Mutating a nanobody against a Sporosarcina nitroreductase

The target was a nitroreductase family protein from Sporosarcina: MVILGDYQAFDKDSIIKIHEEGFQAGYFDESLRDHLANAAINYYANKSAEDLKLELTRDVSLASMSLILLANEAGFETITMSGYDSKQLKATLNISERYLDVLLIAIGKGTTAGHKTVRHHVNKVLYKDKIL

The starting nanobody, numbered sequentially along its chain, was: QVQLQESGGGLVQAGGSLRLSCAASGTTFSGRSMGWYRQAPGKEREFVATIYRVGVTDYADSVKGRFTISRDNAKNTVYLQMNSLKPEDTAVYYCAVVRSYADDPDYWGQGTQVTVSS

A model of the two together, with the target as the first chain:
């Protein structure tokens, strides 16, 4: 499964559309809809292409973690990968340049332990990255 | 009201070049994805190129390597540089606003004629 970010999600029309859908769903009133839509449009208006790519990568990665947690709750094993050849993947799957390929997730129901990775100890990382 | 105006079309010999321009009024291009489409007589309108707000681009296979879409947000203008033109590139070229939730753009220009003679 390829996890894609949509660069058009930051377009003015896309932002307006998603906030209209939130209003129609009853999540907020018309005044809050307009306020939130305008705030989002203004927030992205001054972002460089590189900044928008970073924003999209972060947003899609957070959504991917929710997917992983839900899959694990449902009894599936997951493996995430980011070390693939992006150009080859997009060419092979005919993926438009509209989309940012963020990561791959393999999802399966297995009888064996999932892939283990070596990670830094949390205490060592927090120790060195104290917030002022 | 959004209004799109194409310009730069004309008659050119095969192998030649043209640069199309699209100017907007009533909106800005900086927050939008923009595209070029074309329609030859008796044929359906076809995709040519898209430039997304982040600057990445897509092209139809028939124009890859020959056409370049670009934008100048300060001038509120989108361009299509057309090189190595062929008679089969003869069409009316349309600028359009491209939307993520619809297959077809909602806002079209009036079109500009490009004619490539052999």
């Amino acid at each position: 499964m390829v996890i894609l970010g949509d660069y058009q999600a930051f377009d003015k029309d896309s932002i307006i559309k998603i906030h209209e859908e939130g209003f129609q769903a009853g999540y907020f009133d018309e005044s809050l809809r307009d306020h939130l839509a305008n705030a989002a449009i203004n927030y992205y208006a001054n972002k460089s292409a590189e900044d928008l790519k970073l924003e999209l990568t972060r947003d899609v990665s957070l959504a991917s973690m929710s997917l992983i947690l839900l899959a694990n709750e449902a009894g599936f094993e997951t493996i995430t990968m980011s070390g693939y050849d992006s150009k080859q993947l997009k060419a092979t799957l005919n993926i438009s340049e509209r989309y940012l390929d963020v990561l791959l997730i393999a999802i399966g129901k297995g009888t064996t332990a999932g892939h283990k990775t070596v990670r830094h100890h949390v205490n060592k990382v927090l120790y060195k990255d104290k917030i002022l | 009201q959004v209004q799109l105006q194409e310009s730069g079309g004309g008659l050119v010999q095969a192998g030649g070049s043209l640069r199309l321009s699209c100017a907007a009024s009533g909106t800005t291009f900086s927050g939008r994805s923009m595209g070029w489409y074309r329609q030859a007589p008796g044929k359906e309108r076809e995709f040519v190129a898209t430039i997304y707000r982040v600057g990445v681009t897509d092209y139809a296979d028939s124009v890859k390597g020959r056409f370049t879409i670009s934008r100048d947000n300060a001038k509120n203008t989108v361009y299509l540089q057309m090189n190595s033109l062929k008679p089969e590139d003869t069409a009316v070229y349309y600028c359009a606003v491209v939307r993520s939730y619809a297959d077809d753009p909602d806002y079209w220009g009036q079109g500009t004629q490009v004619t490539v003679s052999s």

All structures and binding effects here were computed, and experiments might show something different.

The first round put threonine in place of Ser33, a CDR1 residue that hydrogen-bonded to target Gln8 and Asp11 and packed against Gln8. The variant's predicted affinity increased, and it became the reference, the design to beat. The contacts were unchanged, so the gain may have come from threonine's methyl group steadying the hydroxyl.

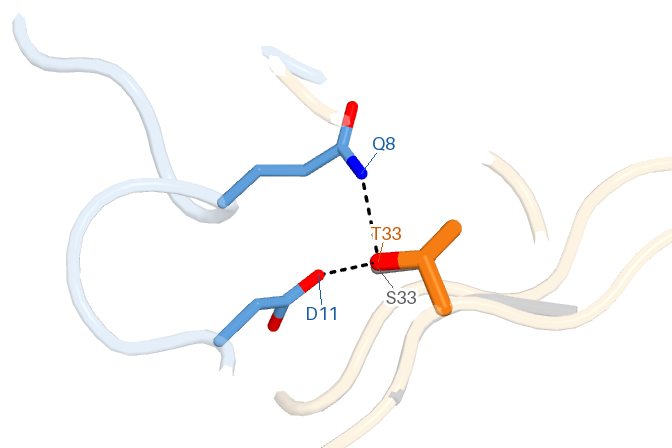
Threonine (orange) in place of Ser33 (gray), with target Gln8 and Asp11 (blue). Dashes in these pictures mark polar contacts in a single prediction; only those that persist from model to model count as bonds in the text.

Next came proline in place of Tyr101, which lay in CDR3 against target Asp13 and Lys17. Once this mutation was made, the modelled interaction was severely undermined, and the reference stood. No reliable pose emerged. Proline restricts the backbone, which perhaps did not suit the loop as it then was.

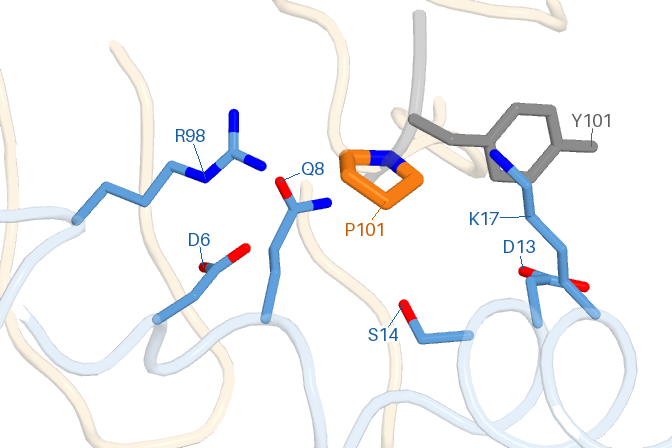
Proline in place of Tyr101, with target Asp13, Ser14 and Lys17.

Glycine was tried in place of Ser100, a CDR3 residue that packed on target Gln8 and hydrogen-bonded to Asp13, Ser14 and Arg98. The computed verdict was greatly reduced binding, and glycine was discarded. The complex could not be modelled with confidence. Losing the hydroxyl and loosening the loop probably both hurt.

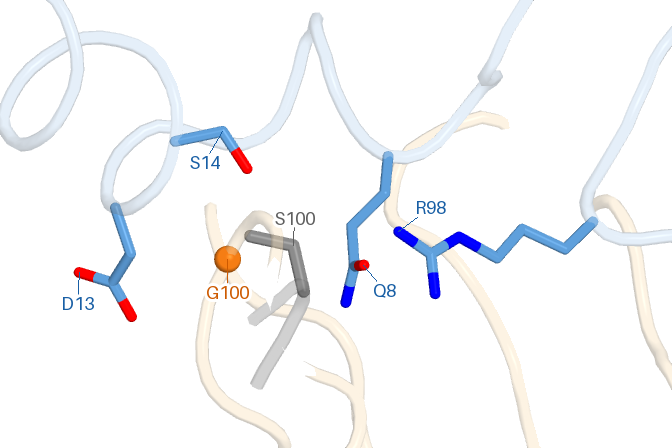
Glycine in place of Ser100, with target Gln8, Asp13, Ser14 and Arg98.

Round four placed glutamate at Thr28 in CDR1, which had no stable contact in the reference. Predicted affinity was roughly maintained, so threonine stayed. Glutamate formed a salt bridge with target Lys12, but such pairs often gain little when they must compete with water.

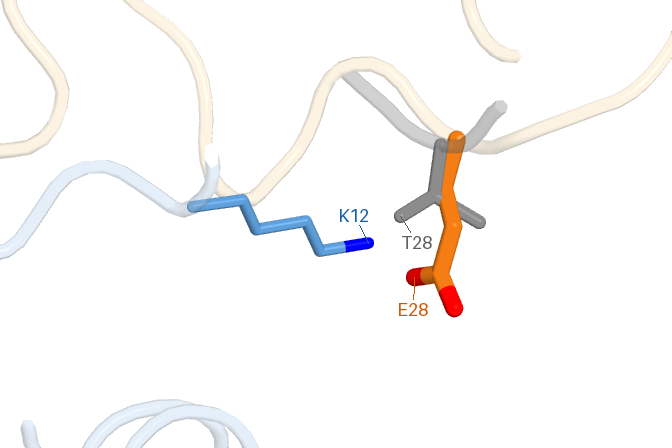
Glutamate in place of Thr28, with target Lys12.

Three CDR3 mutations followed together: alanine in place of Arg99, proline in place of Tyr101 and asparagine in place of Asp103. Arg99 had grazed target Gln8 and Asp13, Tyr101 had rested on Asp13 and Lys17, and Asp103 had no lasting partner. With these made, the predicted interaction was undermined, and the set was dropped. The pose was uncertain, and the loss could not be assigned to one mutation.

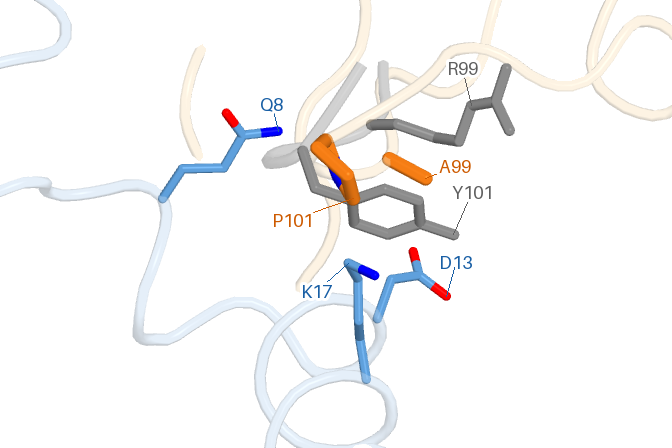
Proline in place of Tyr101 and alanine in place of Arg99, with target Gln8, Asp13 and Lys17.

Aspartate then went in place of Arg53 in CDR2. The arginine hydrogen-bonded to the backbone of target Phe10 and Tyr44 and packed against Tyr44 and Leu52. The verdict was sharply reduced predicted binding, so arginine remained. No trustworthy pose was found. A short, negative side chain presumably could neither reach those backbone carbonyls nor donate hydrogen bonds to them.

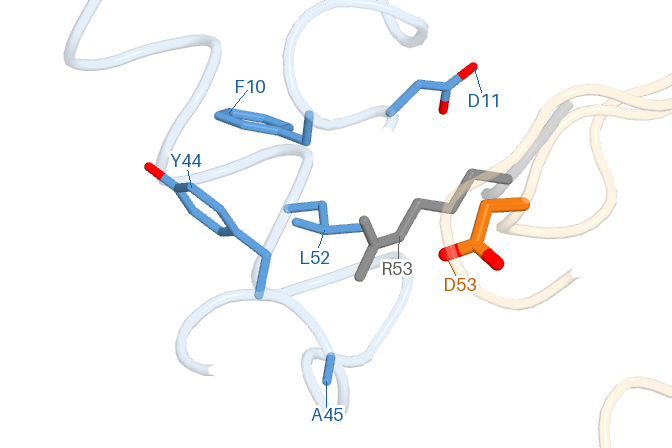
Aspartate in place of Arg53, overlaid on the reference pose, with target Phe10, Tyr44 and Leu52.

Round seven put leucine in place of Gly31, whose CDR1 backbone hydrogen-bonded to the backbone of target Lys12. The variant's computed affinity decreased steeply, and it was set aside. Its placement was unreliable, but so close an approach of two backbones likely left no room for a bulky side chain.

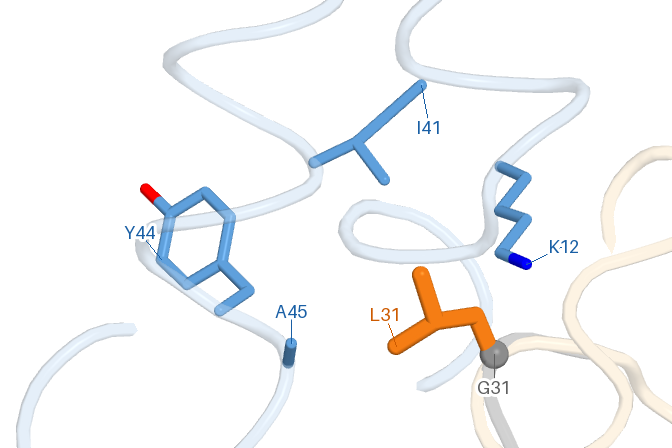
Leucine in place of Gly31, overlaid on the reference pose, with target Lys12, Ile41, Tyr44 and Ala45.

The next round combined valine in place of Thr27, histidine in place of Tyr52 and tryptophan in place of Val54. Thr27 had no consistent contact, while in CDR2 Tyr52 packed on target Gln8 and Arg98, and Val54 on Tyr7, Ala49 and Leu52. Once these were made, the modelled interaction was badly undermined, and none was kept. There was no dependable pose. Tryptophan may have overfilled valine's hydrophobic patch, though no mutation was tested separately.

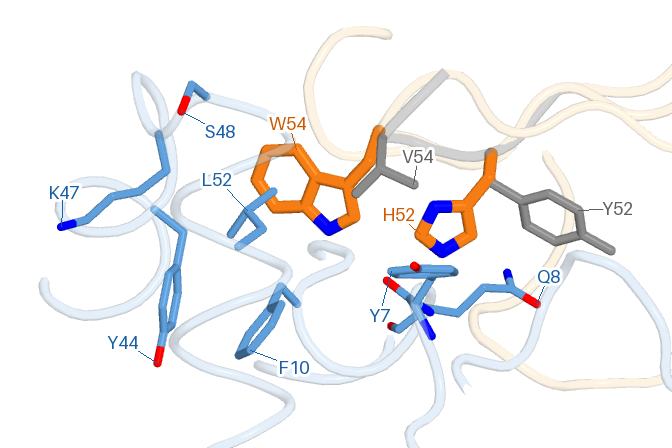
Tryptophan in place of Val54 and histidine in place of Tyr52, overlaid on the reference pose, with target Tyr7, Gln8 and Leu52.

Arginine was tried in place of Tyr101, the neighbor of target Asp13 and Lys17. The predicted verdict was essentially unchanged binding, and the reference held. Arginine still packed on Lys17 and made a salt bridge with target Glu21. Elsewhere, binder Asp103 paired with Lys17, and binder Arg53 packed on target Phe10. An aromatic ring was apparently dispensable here, and the new charge pairs brought no net benefit.

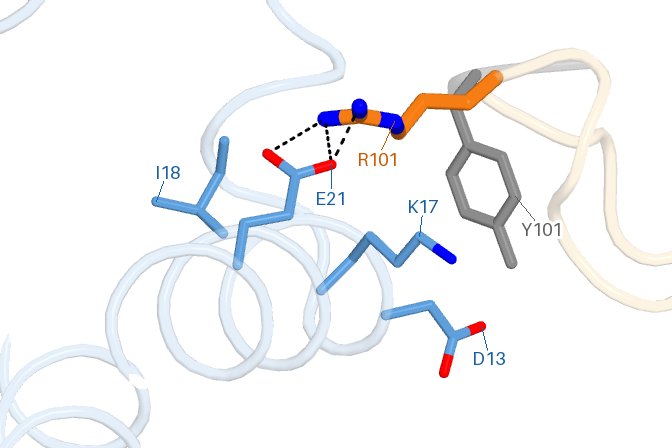
Arginine in place of Tyr101, with target Asp13, Lys17 and Glu21.

Round ten put alanine in place of Thr57, a CDR2 residue that only brushed target Glu97. Predicted affinity increased, and this became the reference. Alanine hardly touched Glu97 either, but binder Tyr52 now packed on it, and binder Asp58 packed on target Ser96. The benefit was probably indirect, with the smaller residue letting the loop settle.

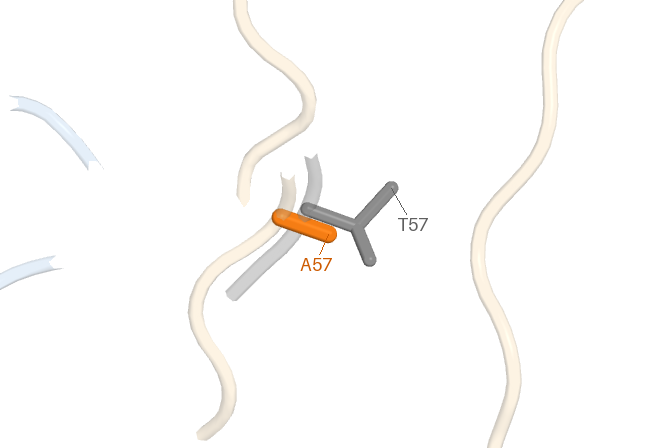
Alanine in place of Thr57, with no target residue near enough to be drawn.

Leucine followed in place of neighboring Val56, which leaned on target Glu97. Once it was made, the computed interaction was strengthened, and leucine was carried forward. It packed on the same glutamate. The longer side chain might have covered more surface, but the contacts did not explain the gain.

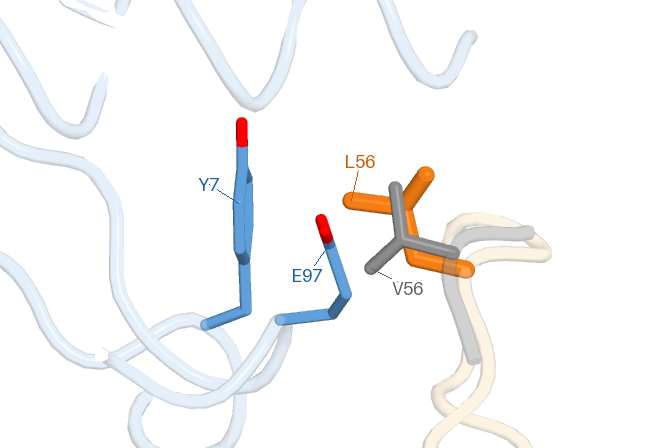
Leucine in place of Val56, with target Tyr7 and Glu97.

Round twelve joined leucine in place of Gly31, proline in place of Tyr101 and asparagine in place of Asp103. Gly31 had bonded to the backbone of target Lys12, Tyr101 had packed on Asp13 and Lys17, and Asp103 had no firm contact. The verdict was much reduced predicted binding, and all three were dropped. No credible pose resulted. Leucine had been very damaging alone and could have accounted for the loss.

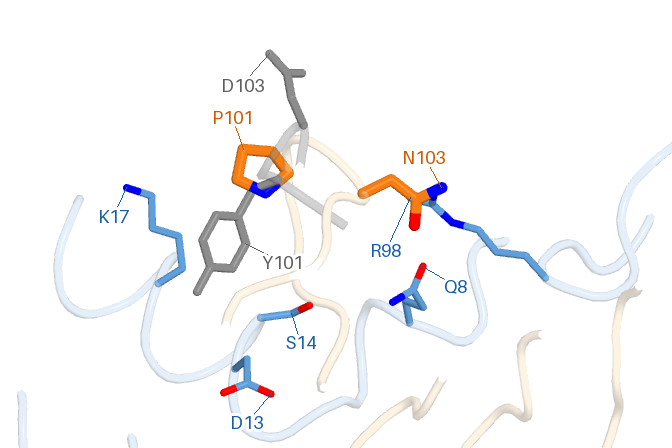
Proline in place of Tyr101 and asparagine in place of Asp103, overlaid on the reference pose, with target Gln8, Asp13, Lys17 and Arg98.

Asparagine in place of Asp103, still without a steady partner, was then tested alone. The variant's predicted affinity was about maintained, and the reference did not change. Asparagine lightly touched target Gln8 and Arg98. Binder Ser100 gained hydrogen bonds to target Asp11 and Asp13 but lost one to Ser14, while binder Val98 lost its bond to Gln8 and binder Arg99 its packing on Asp13. These exchanges seemed to cancel.

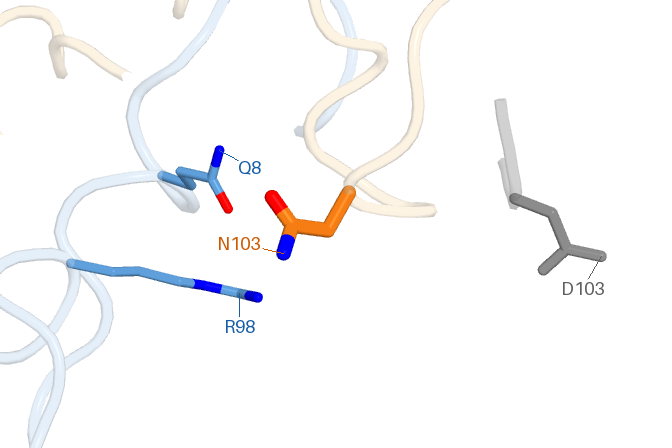
Asparagine in place of Asp103, with the earlier binder overlaid on the new pose, beside target Gln8 and Arg98.

Another CDR3 round used isoleucine in place of Val98, proline in place of Tyr101 and asparagine in place of Asp103. Val98 had made a backbone hydrogen bond with target Gln8, Tyr101 had lain against Asp13 and Lys17, and Asp103 had no regular contact. Once these were made, the modelled interaction was strengthened, giving a new reference.

Ile98 only skimmed target Gln8 and Asp13. Pro101 packed on target Ser14 and Lys17, and its backbone hydrogen-bonded to target Arg98. Asn103 bonded to Gln8, and binder Ser100 to Gln8 and Asp11 instead of Ser14, while binder Thr33 and Arg99 lost some packing. The loop appeared to have reseated, suggesting that proline's effect depended on its surroundings, although no single mutation could be credited.

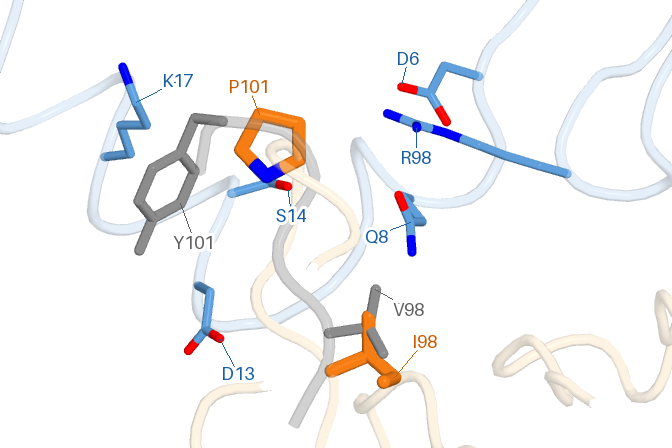
Proline in place of Tyr101 and isoleucine in place of Val98, with target Gln8, Ser14, Lys17 and Arg98.

Round fifteen put leucine in place of Gly31, which still bonded to the backbone of target Lys12. The computed verdict was greatly reduced binding, so glycine stayed. Again no convincing pose emerged, consistent with crowding that changes in the other loops had not relieved.

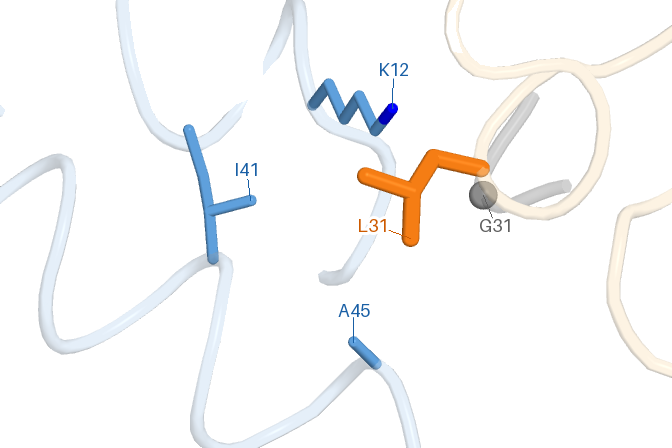
Leucine in place of Gly31, overlaid on the reference pose, with target Lys12, Ile41 and Ala45.

The best design came from round fourteen and carried Thr33, Leu56, Ala57, Ile98, Pro101 and Asn103. It was predicted to bind far better than the start, with moderate confidence in the interface. Its sequence was: QVQLQESGGGLVQAGGSLRLSCAASGTTFSGRTMGWYRQAPGKEREFVATIYRVGLADYADSVKGRFTISRDNAKNTVYLQMNSLKPEDTAVYYCAVIRSPANDPDYWGQGTQVTVSS

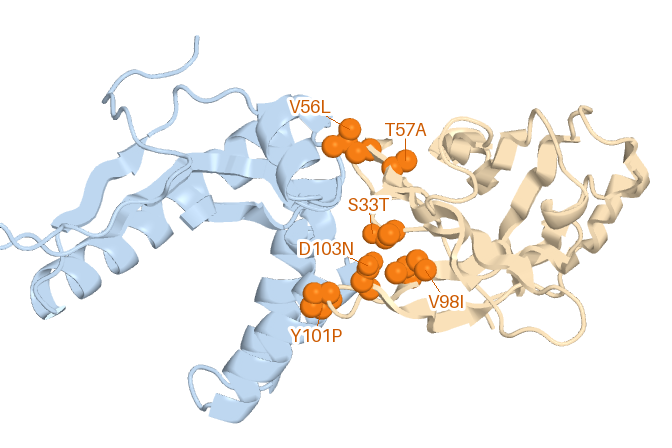
The final complex, with the target pale blue, the binder pale orange and the mutated side chains as orange spheres.

Overall, the predictions favored a binder that hydrogen-bonded to the target stretch from Gln8 to Asp13. That meant glycine at binder position 31 against target Lys12, and small hydroxyl side chains at binder 33 and 100 for Gln8 and Asp11. Binder Arg32 paired with Asp13, though the like charge of binder Asp106 remained nearby. In CDR2, the favored design kept a long hydrogen-bond donor, Arg53, for the backbone of target Phe10 and Tyr44, and a compact hydrophobic Val54 for Tyr7, Ala49 and Leu52. Binder Tyr52 and Asp58 held the target loop around Ser96 and Glu97, with leucine preferred at binder 56 and alanine at 57.

The predictions disfavored bulk at binder position 31, aspartate at 53 and glycine at 100. Added salt bridges from 28 or 101 brought no expected gain, and proline at 101 was favored only in the design that also had Ile98 and Asn103.